Designing a minibinder for a Paenibacillus tetratricopeptide repeat protein

The target is a tetratricopeptide repeat-containing protein from Paenibacillus, possibly a single domain of it.

Target sequence: MFQRDFFMRMIQQMGEAAGVIMGLRQQRKHEEALLVIDDLLDRQFRMNGKLIRQLSDADLVRMMTTNGVVETANLSGVALLMKEEAAILSELGRTDQAYPIELKAFHLFMRLALLDAPAMLRTPSEEAEELAGRLGEYELPGATKLLMLEWYEGDRRYDEAENMLHELLEDGALTRAEAVDFYSRLLLLPDESLEAGGLPRDEVLDGLGRIKQDTEKV

Starting binder sequence: MSDDISLEEFRRRFKEFIRSGEPSPDNPEFQALLEAGYDYFRRRYGPQGEVLFIIKIIRIARR

Co-folded model of the target and the binder:
């Protein structure tokens, strides 16, 4: 297999395409860039752009798993391209098309962070944080919030994890037993870890106490 | 250590080639610039450095 030769030919074609793109009016530049991204997804990752949009983030991870090992390098590449595509669609004012792609890229970066995937230009958590900021004015789906809870805890950001926990409780998407489990896990951590994560032990104990008081109040 | 082209230098030289009207695969200097950029990303970011390089080219071209 001559993968380097394939990529070098593609890079040369991208150099030519970039020359064409730079000569276009701004809206056309964005539209041509979208076509280039779709072609790259298809050629390099064998993922038709429609297929990528139809598959869930869980399905994409499954497709990028070989012998039980997630191919984090390939998954990172797909997530980066999807993030770029969503950004271009947003610049074109195509929010309806951008949002689902951006949300899926956000899920993929959170999953990559949980897998301890190596940093590219930036870490998966830094990429996820950027996307969280861009999505911040939208009410997020329950599945997204559940993954955010896992991500914040895995990132050792315990204050943000607790904030998400309470959102999920208010939404009815997390049980009180699951909330007790969350605080119980944090109580096993050293004081230094809790303080670094923004949720000192006293605050963990207060949170647990509130959850248990609500249970007792019938 | 670092014979690498910087991202800023790559961007500057890439735009200059486009402005000069000679951004052709047949232009050896342009091809050498593309290879330098590709090698920079591959060495620093591993296999997915290729994706990052392509994204960089797209961003330069559309801005």
């Amino acid at each position: 297999m001559f993968q380097r030769d394939f990529f070098m030919r593609m890079i040369q074609q991208m150099g030519e395409a970039a020359g064409v793109i730079m000569g276009l009016r701004q809206q056309r530049k964005h539209e041509e860039a979208l076509l280039v991204i779709d072609d790259l997804l298809d050629r390099q990752f064998r993922m038709n752009g429609k297929l990528i949009r139809q598959l869930s983030d869980a399905d994409l991870v499954r497709m990028m798993t070989t012998n039980g090992v997630v191919e984090t390098a390939n998954l990172s590449g797909v997530a980066l391209l999807m993030k770029e595509e969503a950004a271009i669609l947003s610049e074109l004012g195509r929010t309806d098309q951008a949002y689902p792609i951006e949300l899926k890229a956000f899920h993929l970066f959170m999953r990559l962070a949980l897998l301890d995937a190596p940093a590219m230009l930036r870490t998966p958590s830094e990429e996820a944080e950027e996307l969280a900021g861009r999505l911040g004015e939208y009410e997020l789906p329950g599945a997204t919030k559940l993954l955010m809870l896992e991500w914040y805890e895995g990132d050792r950001r315990y204050d943000e994890a607790e904030n998400m926990l309470h959102e999920l409780l208010e939404d009815g998407a997390l049980t009180r037993a699951e909330a007790v489990d969350f605080y119980s896990r944090l109580l096993l951590l050293p004081d230094e870890s809790l303080e670094a994560g923004g949720l000192p032990r006293d605050e963990v104990l207060d949170g647990l106490g509130r959850i248990k008081q609500d249970t007792e109040k019938v | 250590m670092s014979d690498d082209i910087s991202l800023e230098e790559f961007r500057r030289r890439f735009k200059e080639f486009i402005r000069s009207g000679e951004p052709s695969p047949d232009n050896p200097e342009f091809q050498a610039l593309l290879e330098a950029g590709y090698d920079y990303f591959r060495r620093r970011y591993g296999p997915q450095g290729e994706v990052l390089f392509i994204i960089k080219i797209i961003r330069i071209a559309r801005r």

All structures and outcomes here are computed: a score from a predicted complex, rather than an experiment, settles each comparison.

1. Q: What happens when the starting binder has leucine 52 changed to glutamate and isoleucine 54 to leucine, both in helix 3? A: Predicted binding is about the same, so the start remains the working design. Leu54 lies against target Met14 and Leu40, as isoleucine does. Glu52 keeps the contacts with target Leu80, Met120 and Leu121, although it brings a negative charge near target Glu127. The preserved packing may explain the even result.

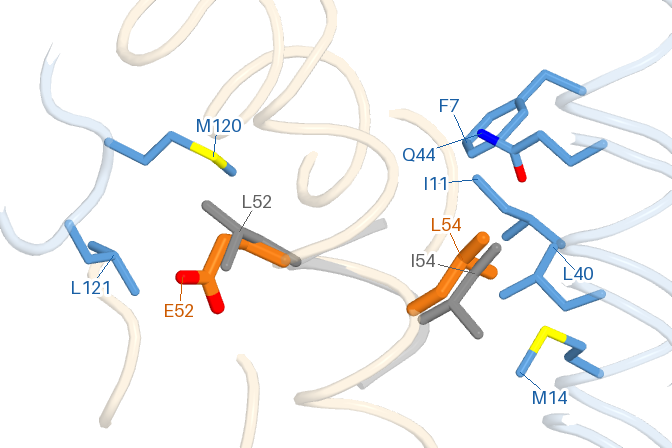
Isoleucine 54 to leucine and leucine 52 to glutamate, with old side chains gray, new ones orange, and target residues including Met14, Leu40 and Met120 blue. Here and below, any dashes link polar atoms that lie close in one sampled model; the text goes by what most predictions agree on, which may be fewer bonds.

2. Q: How does the design fare with isoleucine 54 to valine and isoleucine 57 to valine, both in helix 3? A: It is predicted to bind better and becomes the working design. Val54 still meets target Met14 and Leu40, while Val57 rests against Met14, which Ile57 only grazes. Binder Tyr38 and Glu50 gain target Met10, though Tyr38 loses target Arg4 and Met8. Smaller hydrophobic side chains may let the helix settle closer, but neither mutation is tested alone.

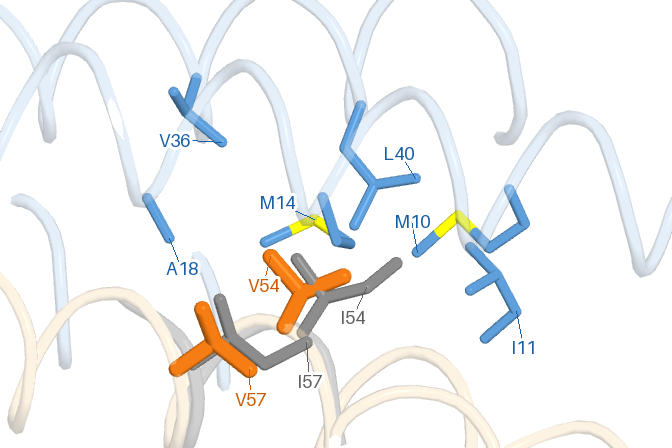
Isoleucine 54 to valine and isoleucine 57 to valine, beside target Ile11, Met14 and Leu40.

3. Q: What follows from phenylalanine 14 to leucine, leucine 34 to histidine, glutamine 48 to phenylalanine and glutamate 50 to glutamine? A: The modelled interaction gets far weaker, and the mutations are dropped. In the working design, Gln48 of helix 3 touches target Ala73 and Met120, and Glu50 touches target Met10. Binder Phe14 and Leu34, in helices 1 and 2, make only glancing contact. The variant cannot be placed reliably, so its contacts cannot identify the cause.

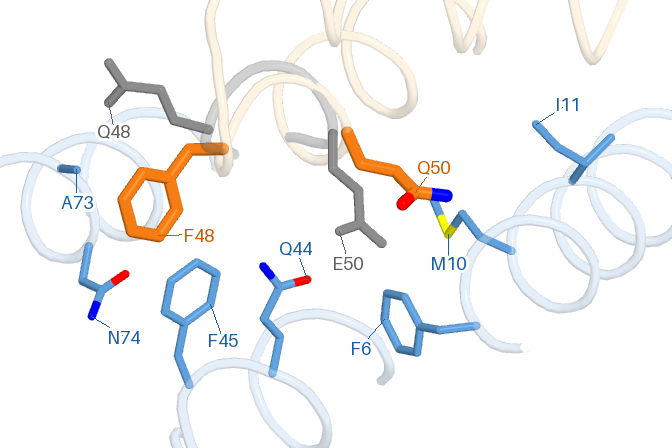
Glutamine 48 to phenylalanine and glutamate 50 to glutamine, laid onto the earlier pose near target Met10, Phe45 and Ala73.

4. Q: What is the effect of glutamine 48 to valine and alanine 61 to tryptophan, at opposite ends of helix 3? A: The score is essentially level, and the working design stays. Val48 keeps target Met120 but loses Ala73. Trp61 trades target Ala18 and Ile21 for Met14, Lys29 and a hydrogen bond to Glu32. The binder shifts, perhaps to accommodate the large ring, and the gains and losses appear to cancel.

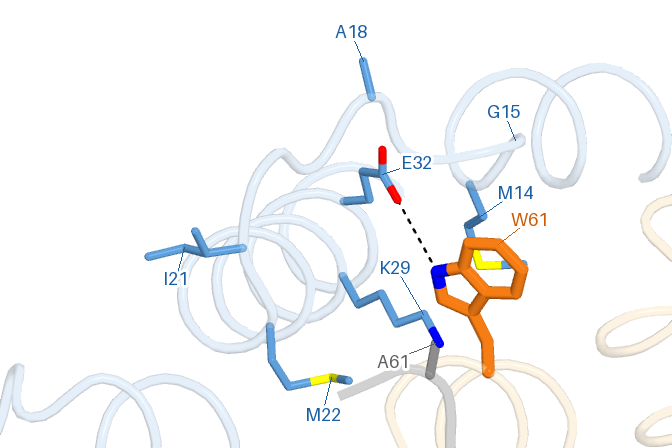
Alanine 61 to tryptophan, among target Met14, Ala18, Lys29 and Glu32.

5. Q: How do glutamate 22 to lysine, in a binder loop, and glutamine 31 to asparagine, in helix 2, affect the design? A: It is inferior by the score and is set aside. Binder position 22 has no stable partner either way. Gln31 brushes target Ile11 and Gln12, and the shorter Asn31 brushes only Gln12. Elsewhere, contacts with target Met10 and Ile21 give way to others, but the mutated sites offer no clear explanation.

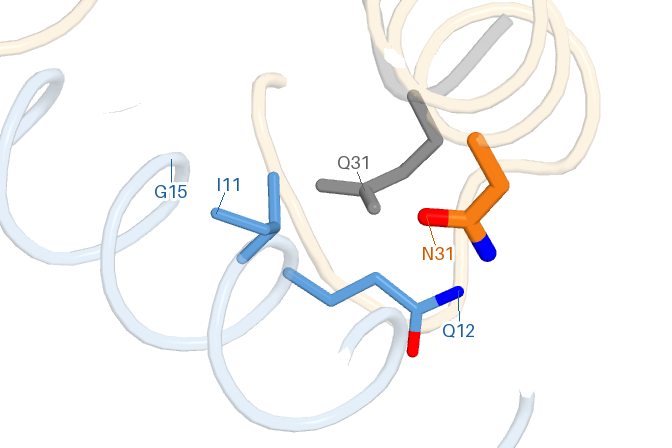
Glutamine 31 to asparagine, near target Ile11, Gln12 and Gly15.

6. Q: What comes of aspartate 4 to lysine, tyrosine 45 to phenylalanine, phenylalanine 53 to leucine and alanine 61 to leucine? A: This design is predicted to bind worse and is not kept. Binder position 4, in a loop, makes no lasting contact, and position 45 in helix 2 retains target Met120 and Leu121. In helix 3, position 53 moves from target Met14 to Ile11, while Leu61 keeps target Ala18 and exchanges Ile21 for Met14. Binder Tyr38 and Glu50 again lose target Met10, which may contribute.

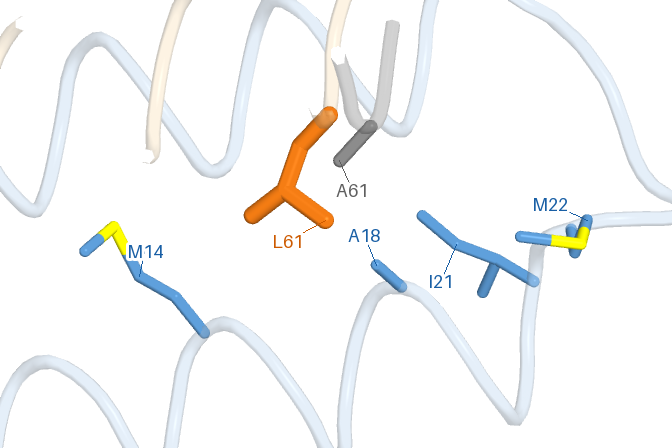
Alanine 61 to leucine, with target Met14, Ala18, Ile21 and Met22.

7. Q: What about glutamine 31 to tyrosine in helix 2, with isoleucine 55 to tryptophan in helix 3? A: Predicted binding is far worse, so the working design stands. No dependable arrangement of the complex emerges. Binder Gln31 is peripheral, whereas Ile55 sits against target Leu80, Leu81 and Glu84. Tryptophan is plausibly too bulky for that space, though the tyrosine may share responsibility.

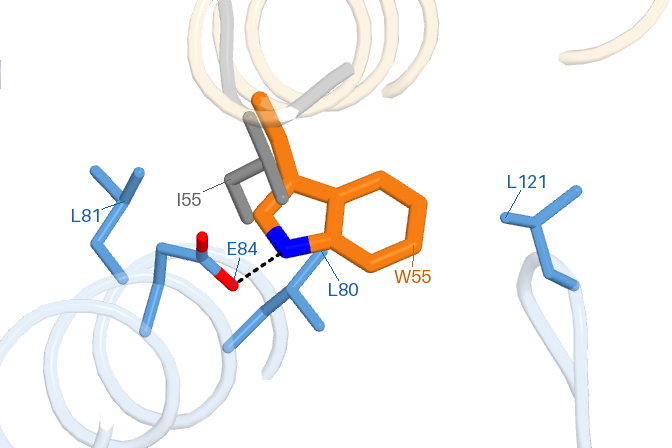
Isoleucine 55 to tryptophan, beside target Leu80, Leu81, Glu84 and Leu121.

8. Q: How does the binder respond to glutamate 35 to isoleucine and valine 51 to glutamine? A: The modelled interaction gets much weaker, and both mutations are discarded. In the working design, Glu35 of helix 2 touches target Phe7 and Ile11, and Val51 of helix 3 nestles among target Phe45, Gly77 and Leu81. A longer, polar glutamine probably suits that nonpolar patch poorly, but the variant's placement is too uncertain to confirm this.

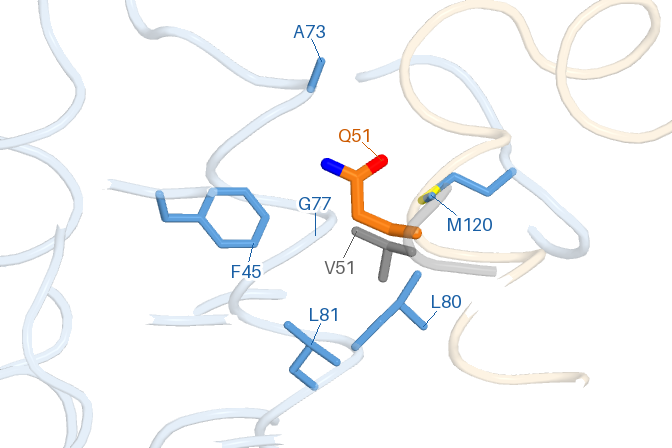
Valine 51 to glutamine, facing target Phe45, Gly77 and Leu81.

9. Q: What results from tyrosine 45 to glutamate, leucine 52 to methionine, isoleucine 58 to leucine and arginine 62 to glutamine? A: By the score the design is inferior, and it is dropped. With no trustworthy pose, only the old contacts offer clues. Neutral glutamine cannot reproduce the salt bridges from binder Arg62 to target Glu84 and Glu91, and Glu45 puts a charge where binder Tyr45 meets hydrophobic target Met120 and Leu121. The other mutations are chemically milder, though they cannot be cleared.

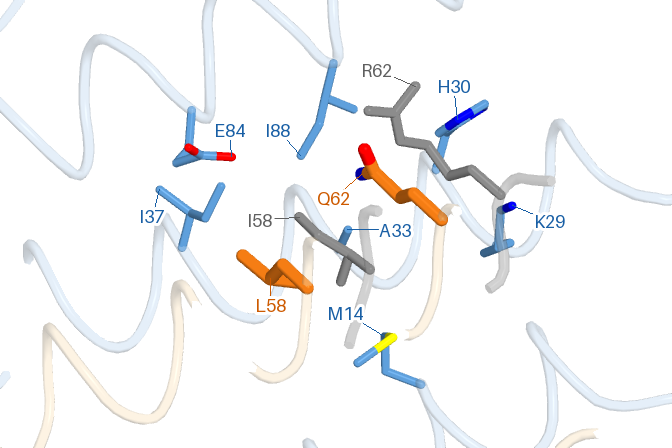
Arginine 62 to glutamine and isoleucine 58 to leucine, near target His30, Ile37 and Glu84.

10. Q: What happens with leucine 34 to methionine in helix 2 and arginine 63 to glutamate at the binder's end? A: The modelled interaction gets stronger, making this the working design. Leu34 only skims target Ile11, Met14 and Gly15, whereas Met34 packs against Met14. Position 63 keeps its backbone hydrogen bond to target Lys29 despite the charge reversal. Methionine's flexible reach is a possible explanation, although the change in charge could also matter.

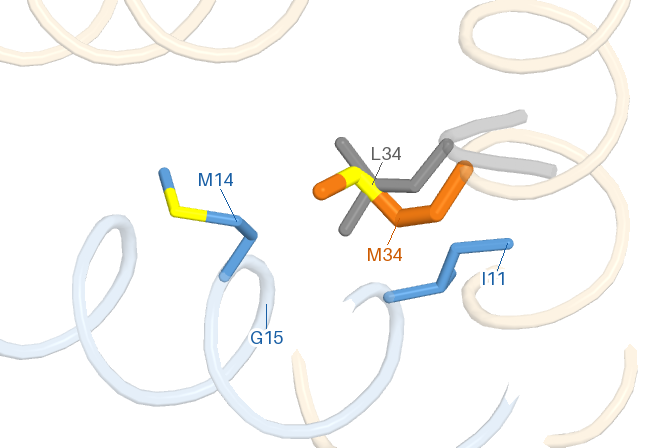
Leucine 34 to methionine, alongside target Ile11, Met14 and Gly15.

11. Q: What follows from proline 23 to alanine in the loop, plus isoleucine 55 to valine, isoleucine 58 to leucine and alanine 61 to leucine in helix 3? A: The design is superior by the score, and all four mutations carry forward. The binder shifts on the target. Val55 exchanges target Leu81 for Leu121, Leu58 trades target Ala33 and Val36 for Met14 and Glu84 while keeping Ile37, and Leu61 meets target Met14 and Ala18. Both leucine mutations also occur in inferior designs (6 and 9), so their value may depend on the accompanying changes.

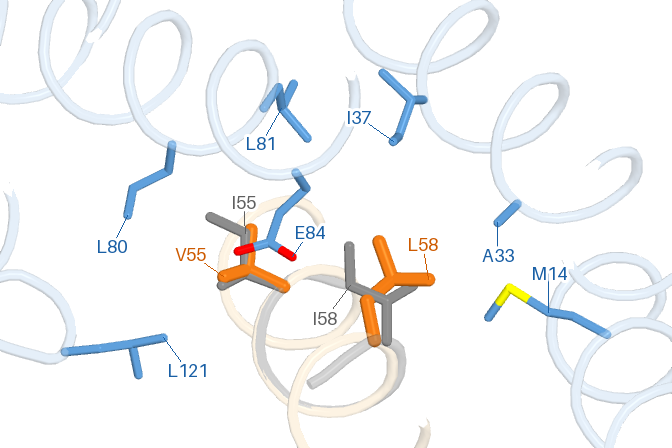
Isoleucine 58 to leucine and isoleucine 55 to valine, with the old binder laid onto the new pose near target Met14, Ile37, Leu80 and Glu84.

12. Q: How does the design fare with valine 55 to isoleucine and lysine 56 to glutamate, neighbors in helix 3? A: It is predicted to bind worse, so Val55 and Lys56 stay. Ile55 regains target Leu81 at the expense of Leu121, and Glu56 lacks lysine's light touch on Leu121. Binder Glu35 also loses its salt bridge to target Arg4. The shifted pose may prefer valine, but the charge reversal could equally be responsible.

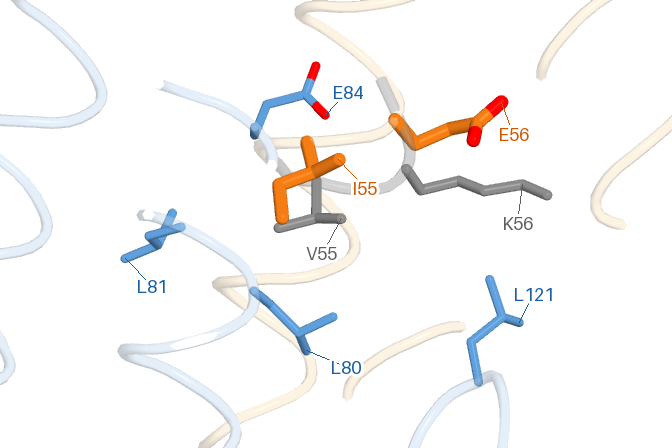
Valine 55 to isoleucine and lysine 56 to glutamate, with target Leu80, Leu81, Glu84 and Leu121.

13. Q: What is the effect of leucine 58 to arginine and arginine 62 to lysine, both in helix 3? A: The design is far inferior by the score and is rejected. Arg58 forms salt bridges with target Glu84 and Glu91 but leaves Ile37. Lys62 keeps the bridge to Glu84 while lying near positively charged target Arg134, and binder Arg59 loses its own bridge to Glu84. The new ion pairs apparently cannot repay the lost hydrophobic packing and the crowding of positive charges.

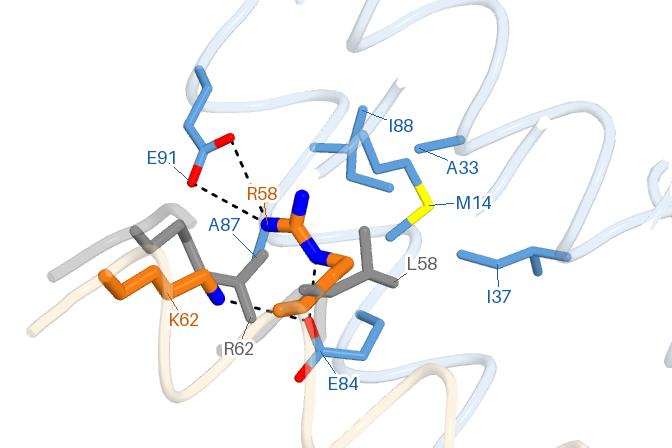
Leucine 58 to arginine and arginine 62 to lysine, among target Met14, Ile37, Glu84 and Glu91.

14. Q: What comes of arginine 42 to glutamate in helix 2 and glutamine 48 to methionine in helix 3? A: Predicted binding is better, and this becomes the working design. Gln48 touches target Ala73 and Met120 and hydrogen-bonds to Asn74, whereas Met48 lies against target Phe45 and Asn74. Methionine generally pairs well with aromatic rings, which may help here. Binder position 42 has no consistent contact before or after, but a longer-range charge effect remains possible.

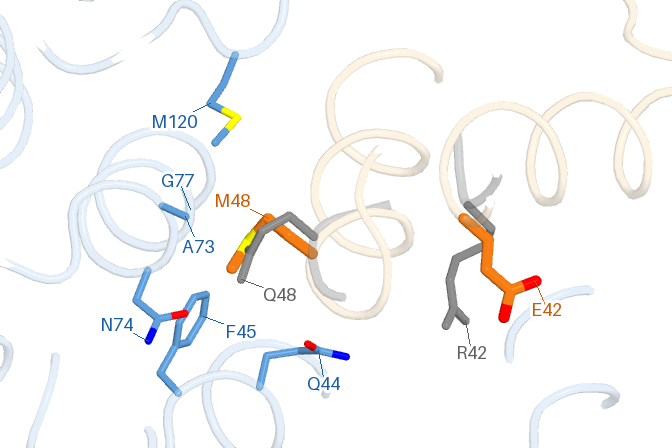
Glutamine 48 to methionine and arginine 42 to glutamate, shown with target Phe45, Ala73 and Asn74.

15. Q: What about alanine 23 to leucine in the loop, with leucine 52 to phenylalanine in helix 3? A: The modelled interaction gets weaker, and neither mutation is kept. Phe52 adds target Ser76 and Leu80 to the existing Met120 contact. Leu23 touches target Gln12 and Gly15 but lacks Ala23's backbone hydrogen bond with target Glu16, and binder Pro25 leaves target Gln13 and Glu16. Disturbing the loop may cost more than the added packing supplies.

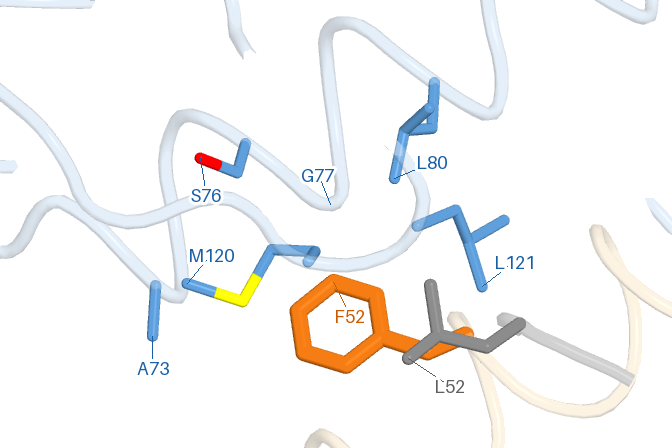
Leucine 52 to phenylalanine, beside target Ser76, Leu80 and Met120.

16. Q: How does the binder respond to phenylalanine 30 to tyrosine in helix 2 and arginine 59 to glutamate in helix 3? A: It is predicted to bind worse, leaving the working design in place. Tyr30 adds a hydrogen bond to the backbone of target Gln12. Arg59 pairs with target Glu84 and Glu127 despite nearby Lys83 and Arg122, while Glu59 pairs with Arg122 but sits close to the like charge of Glu84. This mixed patch may prefer a positive partner, although binder Ala23 also loses its hydrogen bond to target Glu16.

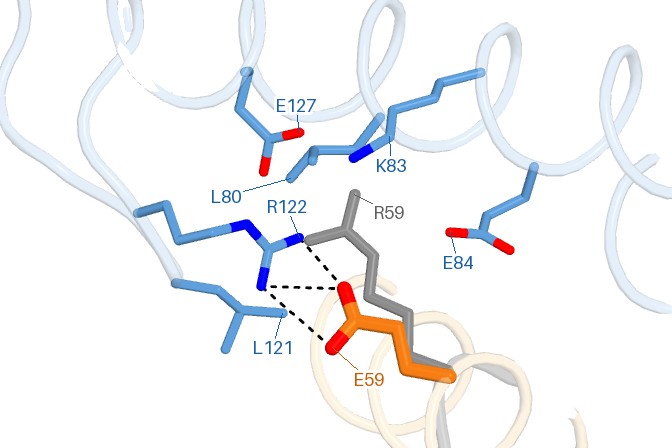
Arginine 59 to glutamate, among target Lys83, Glu84, Arg122 and Glu127.

Design 14 is the best overall, with a confidently modelled interface and far better predicted binding than the start. Its sequence is: MSDDISLEEFRRRFKEFIRSGEASPDNPEFQALMEAGYDYFERRYGPMGEVLFVVKVLRILRE

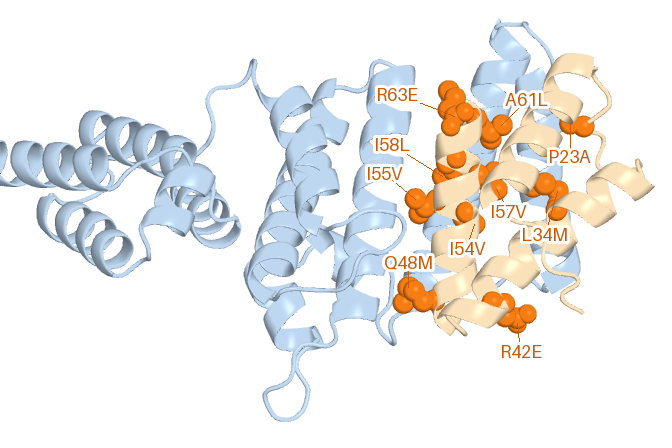
The whole final complex, with the target pale blue, the binder pale orange, and side chains that differ from the start as orange spheres.

The predictions favor a binder whose helix 3 presents modestly sized hydrophobic side chains. Val51 meets target Gly77 and Leu81, Val54 and Val57 meet target Ile11, Val55 meets target Leu80 and Leu121, and Leu58 and Leu61 meet target Met14. Met48 extends this surface to target Phe45. Charged residues border it: binder Arg59 and Arg62 pair with the patch formed by target Glu84, Glu91 and Glu127, while binder Asp26, Glu35 and Glu50 pair with target Arg9, Arg4 and Arg43, respectively. Support comes from the helix 2 aromatics Tyr38, Phe41 and Tyr45, and from a binder loop where small Ala23 and Pro25 lie against target Glu16.

The predictions disfavor designs with a polar residue at binder position 51, a bulky ring at 55 or a charge at 58, and those that replace Arg59 or Arg62 or disturb the loop's backbone hydrogen bond. Because every design combines mutations, these preferences are inferences. Overall, the modelled target favors a close hydrophobic fit with matched charges at its edges, and an added salt bridge or hydrogen bond does not guarantee better predicted binding.